# Fitting a helical minibinder to a VOC family protein

A surface that mixes oily and charged side chains poses a chemical problem: a binder must cover the nonpolar groups without stripping water from polar ones and leaving them unpartnered. Here that surface belongs to a bacterial VOC family protein, and the binder is a three-helix design of 63 residues.

Target sequence: MFQLDHIGIVVKSLEEAVPLWCAMLSYPAEAVEYHEVPSEGVRIAMLTGNTKLELLEATDPAGSVQRFLEKRGPGLHHLCFESGDVDQAHGRLSDAGMQLLSESPFQGAEGRVFFIHPKSACGVLTELVELDETGEAG

Starting binder: MSEAELRARVMFIVAMLAAINDDLGEAIEELEEIIEELKEEGADPRLIELLEREKRYLERLAQ

Folding the sequences together gives this model.
Amino acid sequence: MFQLDHIGIVVKSLEEAVPLWCAMLSYPAEAVEYHEVPSEGVRIAMLTGNTKLELLEATDPAGSVQRFLEKRGPGLHHLCFESGDVDQAHGRLSDAGMQLLSESPFQGAEGRVFFIHPKSACGVLTELVELDETGEAG
Amino acid sequence: MSEAELRARVMFIVAMLAAINDDLGEAIEELEEIIEELKEEGADPRLIELLEREKRYLERLAQ
């Protein structure tokens, strides 16, 4: 089974959401890592355990993260699994008739990735990643 | 911004918009706007070709 790499959750405000998630998960607030990604219009708070929980706050009022918040409210945005050979996974799922959001895998921040349309994944946006050797921190 | 980084940004936008809507119309429109801006800026024709292929793929998927 592919291992869960991370869970992405859109929130209204990191100032409100981080304390709540830290309390719910018994996670020390001082261990939370923060990343700003201006090109995606998002600020991320990351809680790391046996997987990563990424809380996503919109930083661009015209950006796609803000559009998600306005249309769906805060909530689960996507799941990401580490798949190994992402080209093989893409080919297999395409042959099985799944709707994949790109014709081929593409380079993401931690490795090569592609997304599965929520309609093919029980309403959940799903990402598969092949981690780069340099992205294989463990 | 490298071509790989720009492609990644575009595909992240597509994924985010797909999570919002049942169809890909908004994602395709956003991709079209990005492609037009890149053409006006004189971006590498190979990058433009790649993004046009992705747009056509999404259009087929949306049918």

Every structure and binding effect below is computed, and none is measured. Each step mutates the parent, meaning the best binder so far.

## Helix 1 and its surroundings

Step 1 combines Ile20Asn and Glu54Ile. On binder helix 1, Ile20 lies against target Arg67, Phe68 and Lys71; on helix 3, Glu54 touches target Ser102 and hydrogen-bonds to the Glu103 backbone. Modeling suggests that the binder loses affinity. No reliable pose emerges, so the cause cannot be assigned.

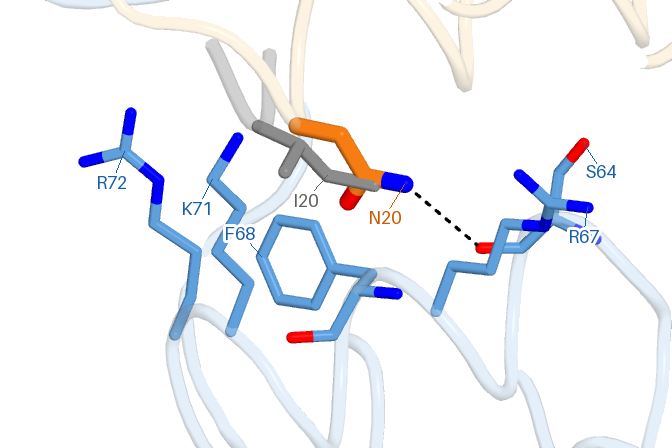
Ile20Asn, with the old side chain gray, the new one orange, and target residues including Arg67, Phe68 and Lys71 blue. Each close-up shows one of several predicted models, with close polar atoms joined by dashes; the text follows the consensus of the predictions, so the two can differ.

Step 2, Arg9Lys, replaces a helix 1 arginine that hydrogen-bonds to the backbone of target Ser39. The lysine form is predicted to grip about as tightly. It only grazes Ser39, suggesting that this bond contributes little.

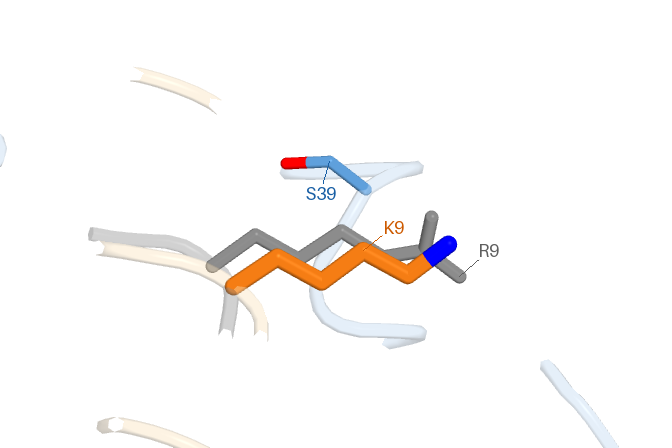
Arg9Lys beside target Ser39.

Step 3, Ile13Val, shortens a helix 1 residue that scarcely reaches target Ser64. The resulting sequence is expected to bind with similar tightness. Valine settles against Ser64, and the missing carbon appears dispensable.

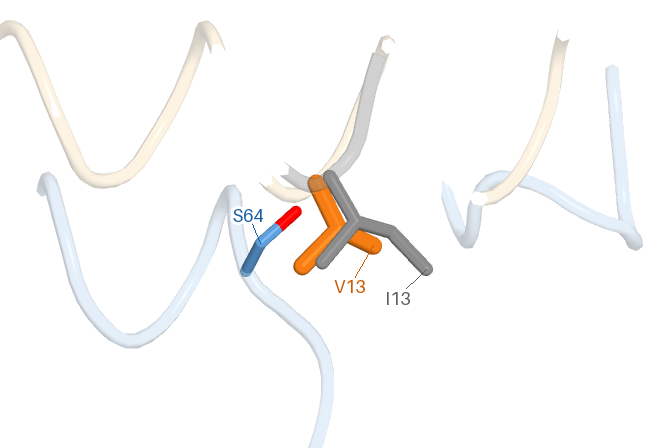
Ile13Val beside target Ser64.

Step 4, Met16Arg, puts a charge where methionine contacts target Ser64, Val65, Phe68 and His77. Introducing it roughly preserves predicted affinity. Arginine keeps the His77 contact and forms a salt bridge with target Glu40, which may offset the lost packing.

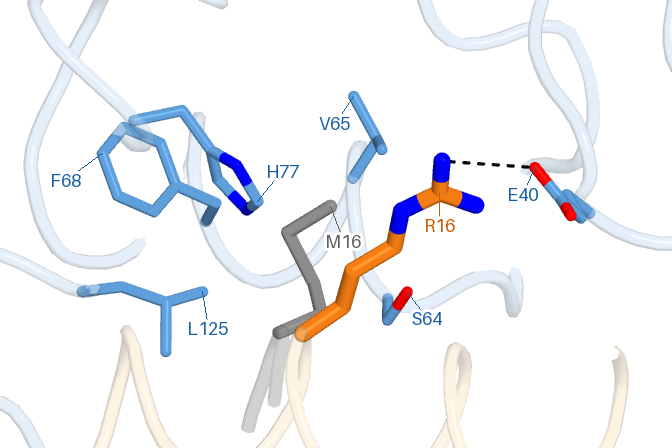
Met16Arg among target Glu40, Ser64, Val65, Phe68 and His77.

Step 5 pairs Ala15Leu with Ala18Ser on helix 1. The first alanine faces target Phe115 and Leu125, the second target Leu101. Computed affinity turns out lower. There is no dependable pose to inspect, although leucine could crowd a close fit and serine could suit its oily neighbor poorly.

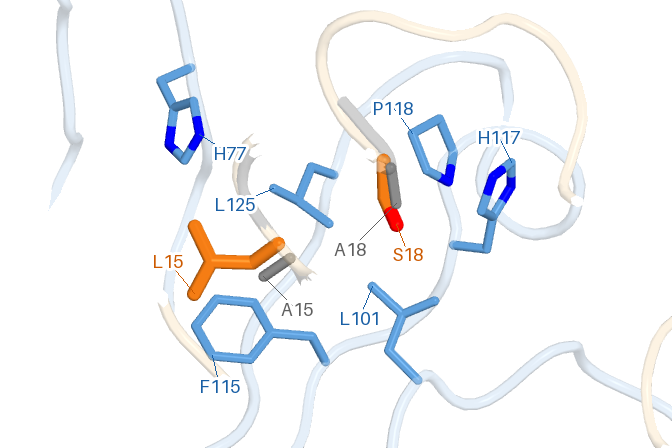
Ala15Leu and Ala18Ser near target Leu101, Phe115 and Leu125.

## Around target Leu101 and Phe106

Step 6 makes Met11Tyr, beside target Ser102 and Phe106, and Ala18Met, beside target Leu101. Modeling suggests that the binder retains its affinity. Tyrosine keeps the same partners, while the new methionine also reaches target His117 and Pro118. Contacts lost elsewhere on helix 1 may cancel the gain.

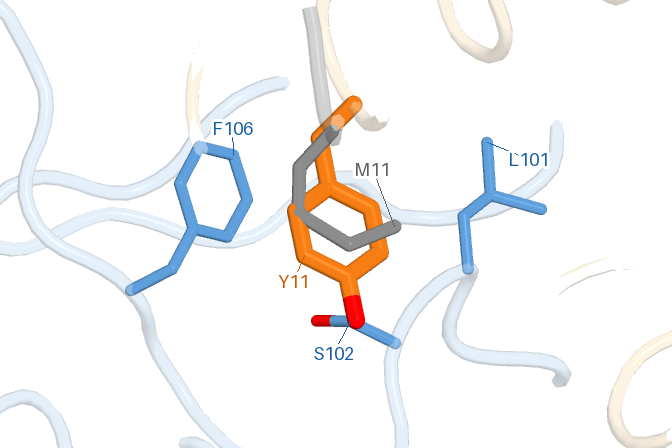
Met11Tyr with target Leu101, Ser102 and Phe106.

Step 7, Leu58His, changes a helix 3 residue resting on target Leu101. The histidine form grips about as tightly in the model. It keeps that contact and adds a hydrogen bond to the Leu101 backbone, perhaps only repaying the cost of shedding water. The starting design remains the parent.

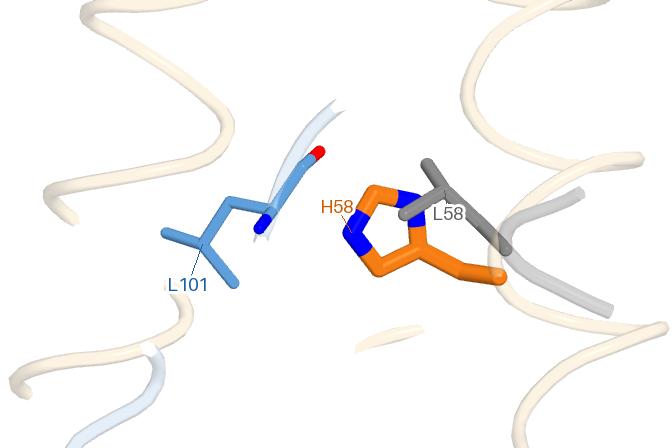
Leu58His beside target Leu101.

Step 8, Phe12Tyr, adds a hydroxyl to a helix 1 ring that touches target Glu40. This sequence is predicted to bind far more tightly and becomes the parent. Tyrosine hydrogen-bonds to Glu40 and also contacts target Phe106, Gly108 and Phe115, while binder Arg9 gains a salt bridge to target Asp60. The hydroxyl plausibly holds the ring where it packs more broadly.

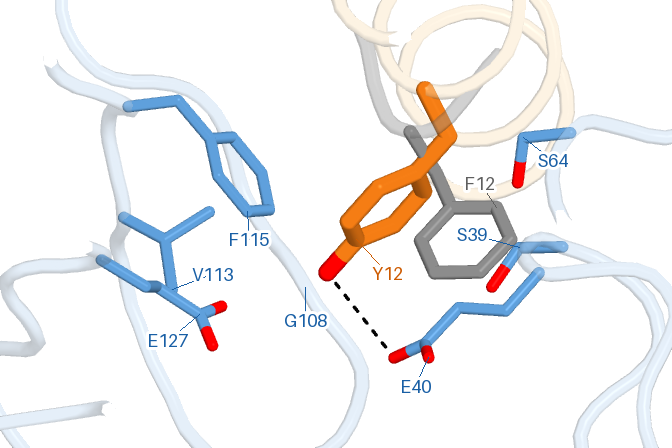
Phe12Tyr with target Glu40, Gly108 and Phe115.

## The end of helix 1

Step 9 combines Ala18Val and Ile20Asn. The alanine touches target Leu101, and the isoleucine target Arg67, Phe68 and Lys71. Introducing the pair sharply lowers predicted affinity. Valine additionally reaches target His117 and Pro118, but asparagine touches only target Arg72, and binder Tyr12 loses its hydrogen bond. Lost nonpolar packing is a likely contributor, although the mutations are not separated here.

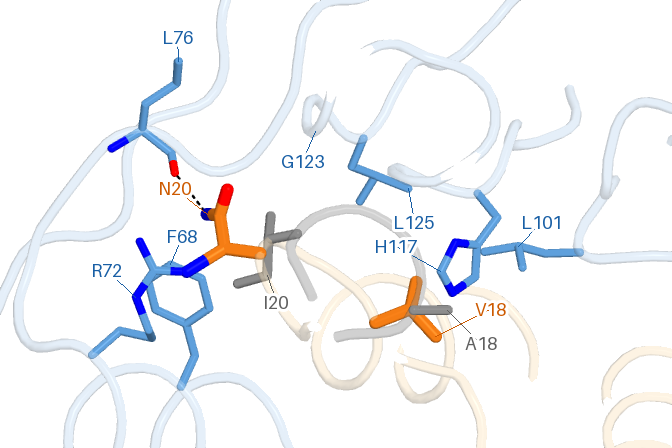
Ile20Asn and Ala18Val near target Phe68, Arg72, Leu101 and His117, with the old binder laid onto the new pose.

Step 10 pairs Ala18Val, again beside target Leu101, with Arg9Lys, whose arginine touches target Ser39 and pairs with Asp60. Modeled affinity turns out lower. Lysine bonds to the Ser39 backbone without the salt bridge, and valine again reaches target His117 and Pro118. Binder Tyr12 loses its hydrogen bond in both valine variants, so the branched side chain may shift the helix, though the missing salt bridge could also matter.

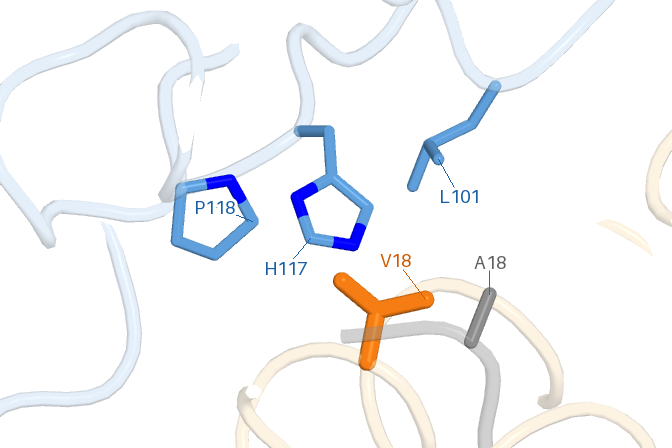
Ala18Val with target Leu101, His117 and Pro118.

Step 11 makes Met16Phe and Asn21Gly. The methionine contacts target Ser64, Phe68 and His77; the asparagine, in the loop after helix 1, hydrogen-bonds to target Lys71. Modeling suggests that the binder gains affinity, and it becomes the parent. Phenylalanine reaches Val10 and Leu56 on the target's strands, along with Ser64, Val65 and His77, while glycine just brushes target Arg72. Deeper nonpolar packing may outweigh the loss of binder Tyr12's hydrogen bond, but glycine could also help by relaxing the loop.

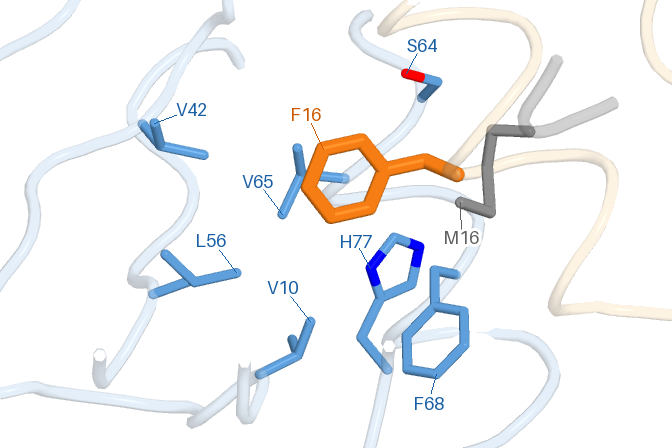
Met16Phe among target Val10, Leu56, Val65 and His77.

## Along the target helix bearing Arg67

Step 12 combines Glu30Asp and Tyr57Ala. The glutamate, on helix 2, forms salt bridges with target Arg67 and Lys71. The tyrosine, on helix 3, lies along target Leu101 to Glu103 and hydrogen-bonds to the Leu100 backbone. This form is predicted to grip far less tightly and has no trustworthy pose. Either the shorter acid or the missing ring could be responsible.

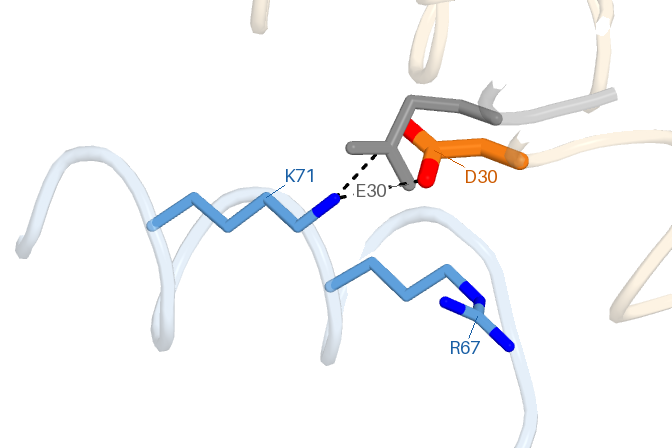
Glu30Asp with target Arg67 and Lys71.

Step 13 makes Ala15Tyr, Ile20Val and Glu30Gln. The alanine sits against target Phe115, the isoleucine against target Arg67, Phe68, Lys71 and Arg72, and the glutamate pairs with Arg67 and Lys71. The sequence is expected to bind much more loosely. Its placement is uncertain, leaving crowding, reduced packing and lost charge all possible.

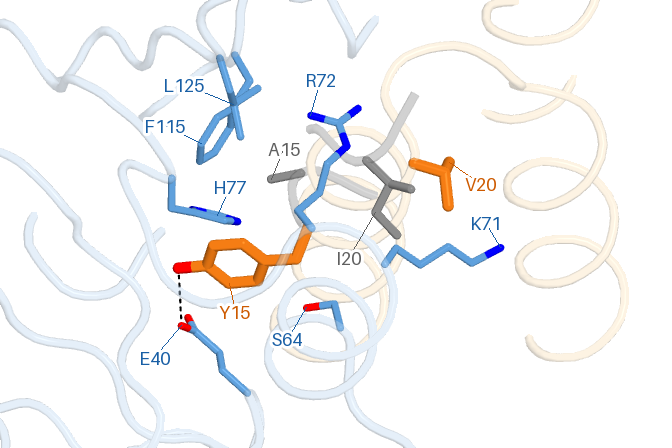
Ala15Tyr and Ile20Val near target Lys71, Arg72, His77 and Phe115.

Step 14 applies Ile20Asn alone, against that same stretch of target helix. Introducing it greatly lowers computed affinity. Asparagine still touches target Arg67 and Phe68 and even bonds to the Phe68 backbone, but gives up Lys71 and Arg72. An amide seems a poor substitute for a hydrocarbon among an aromatic ring and the long carbon stems of basic residues. This may also help explain steps 1 and 9.

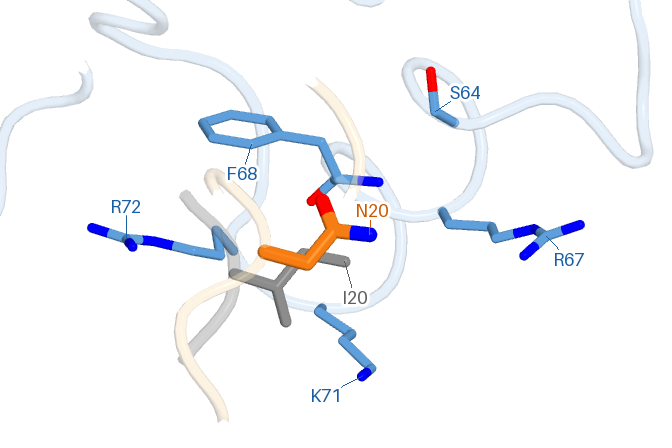
Ile20Asn with target Arg67, Phe68, Lys71 and Arg72.

## The central face and its rim

Step 15 pairs Met11Leu with Asp22Gln. The methionine spans target Leu101, Ser102 and Phe106, while the loop aspartate hardly meets target His117 and Lys119. Predicted affinity turns out far lower. Leucine retains only Phe106, the glutamine backbone bonds to Lys119, and binder Phe16 loses target Val10 and Leu56. Leucine's shorter, branched shape may unseat helix 1, though the loop mutation cannot be excluded.

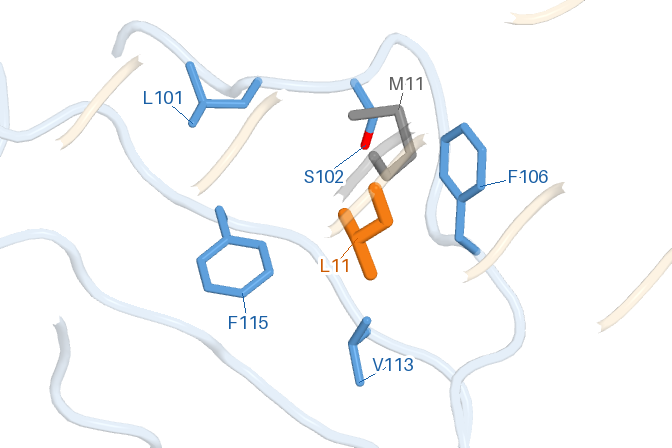
Met11Leu with target Leu101, Ser102 and Phe106.

Step 16, Phe16Tyr, adds a hydroxyl to the ring contacting target Val10, Leu56, Ser64, Val65 and His77. Modeling suggests a large loss of affinity. Only the Val65 and His77 contacts survive, probably because the oily floor of the pocket accommodates a hydroxyl poorly. The flexible arginine of step 4 could reach a polar partner, whereas a rigid ring has less freedom.

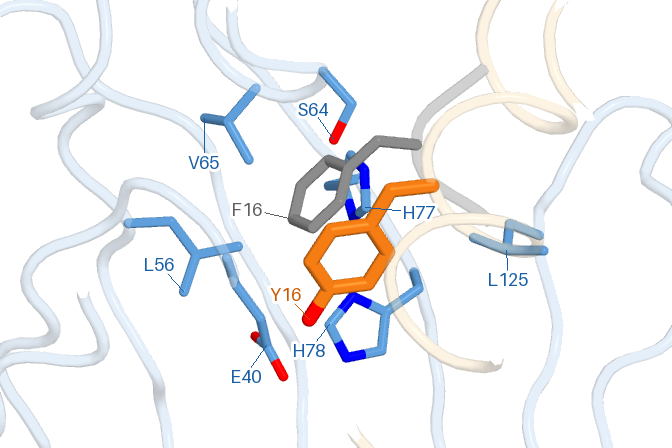
Phe16Tyr among target Leu56, Ser64, Val65 and His77.

Step 17 makes Arg7Glu, Glu30Ala and Leu61Phe, one on each helix. The arginine touches target Phe106, the glutamate pairs with target Arg67 and Lys71, and the leucine meets target Gln99. This form grips far less tightly in the model. Phenylalanine keeps Gln99, but the new glutamate finds no stable partner and alanine scarcely reaches Arg67. The missing salt bridges plausibly account for part of the drop.

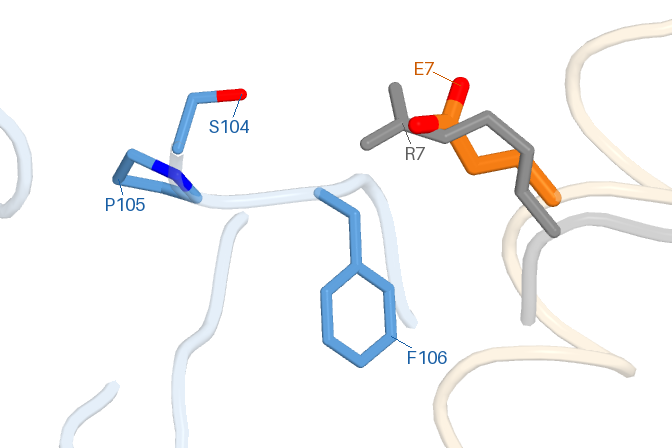
Arg7Glu near target Ser104, Pro105 and Phe106.

Step 18 combines Ile13Val, Phe16Lys and Ala18Pro, at positions touching target Ser64, the Val10 and Leu56 pocket, and Leu101, respectively. The sequence is predicted to bind far more loosely, with no well-defined pose. Proline may disrupt helix 1, and lysine is unlikely to replace the ring's packing.

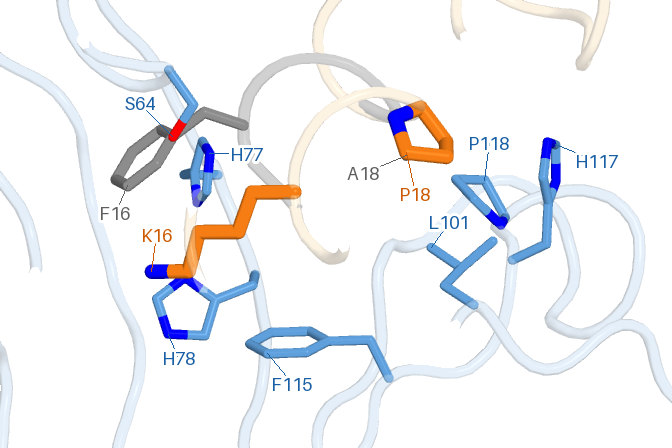
Phe16Lys and Ala18Pro near target Ser64, His77, Leu101 and His117.

Step 19 makes Arg9Lys, Tyr12Phe and Glu37Gln. The arginine touches target Ser39, the tyrosine target Glu40, Phe106 and Phe115, and the helix 2 glutamate pairs with target Arg67. Introducing all three raises predicted affinity, and they are kept. Lysine now rests on Glu40, phenylalanine contacts target Glu40, Val42 and Val65, and glutamine hydrogen-bonds to target Arg67 and the Ala62 backbone. The tyrosine's hydrogen bond has been absent since step 11, so its hydroxyl may have become expendable, but no single mutation can take the credit.

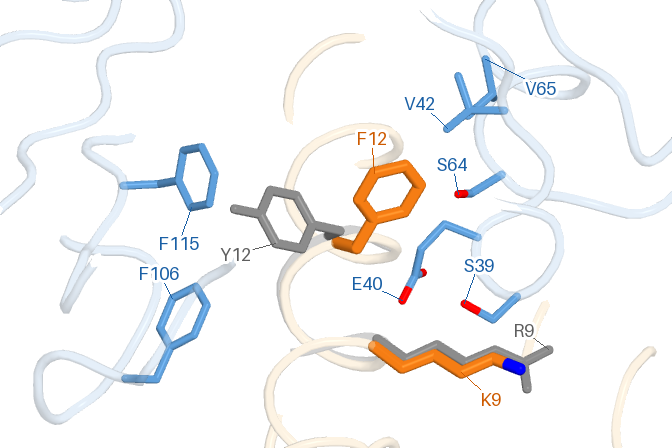
Tyr12Phe and Arg9Lys with target Ser39, Glu40, Val42 and Val65.

## The interface as a whole

The step 19 design is the best overall, with predicted binding far stronger than at the start. Its net mutations are Arg9Lys, Met16Phe, Asn21Gly and Glu37Gln.

Final binder: MSEAELRAKVMFIVAFLAAIGDDLGEAIEELEEIIEQLKEEGADPRLIELLEREKRYLERLAQ

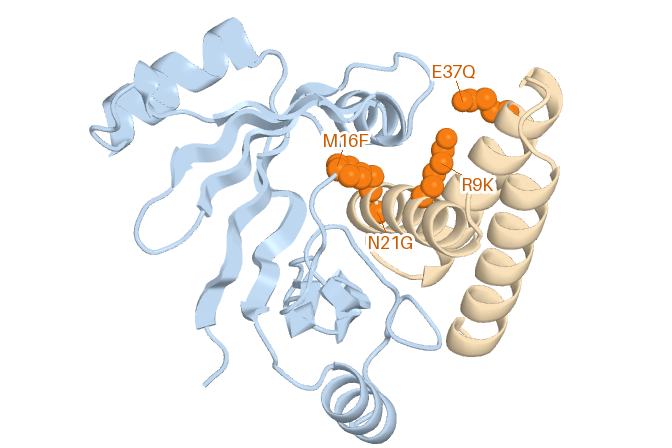
The final complex, with the target pale blue, the binder pale orange, and side chains that differ from the start shown as orange spheres.

The predictions favor a largely nonpolar face on binder helix 1, with phenylalanine at 16 reaching target Val10 and Leu56, and isoleucine at 20 against the target helix around Phe68. Binder position 12 suits an aromatic ring, with a hydroxyl apparently useful when it can bond to target Glu40. Combined mutations support, less directly, methionine at 11 and alanine at 15 and 18.

Around that face, the favored designs offer target Arg67 and Lys71 acidic or hydrogen-bonding partners, notably binder Glu30, and lay binder Tyr57 along the target's Leu100 to Glu103 loop. The clearest binder residues to avoid are tyrosine at 16 and asparagine at 20; bulk at 15 and valine or proline at 18 are also suspect. In these models, a new polar contact does not justify giving up close nonpolar packing.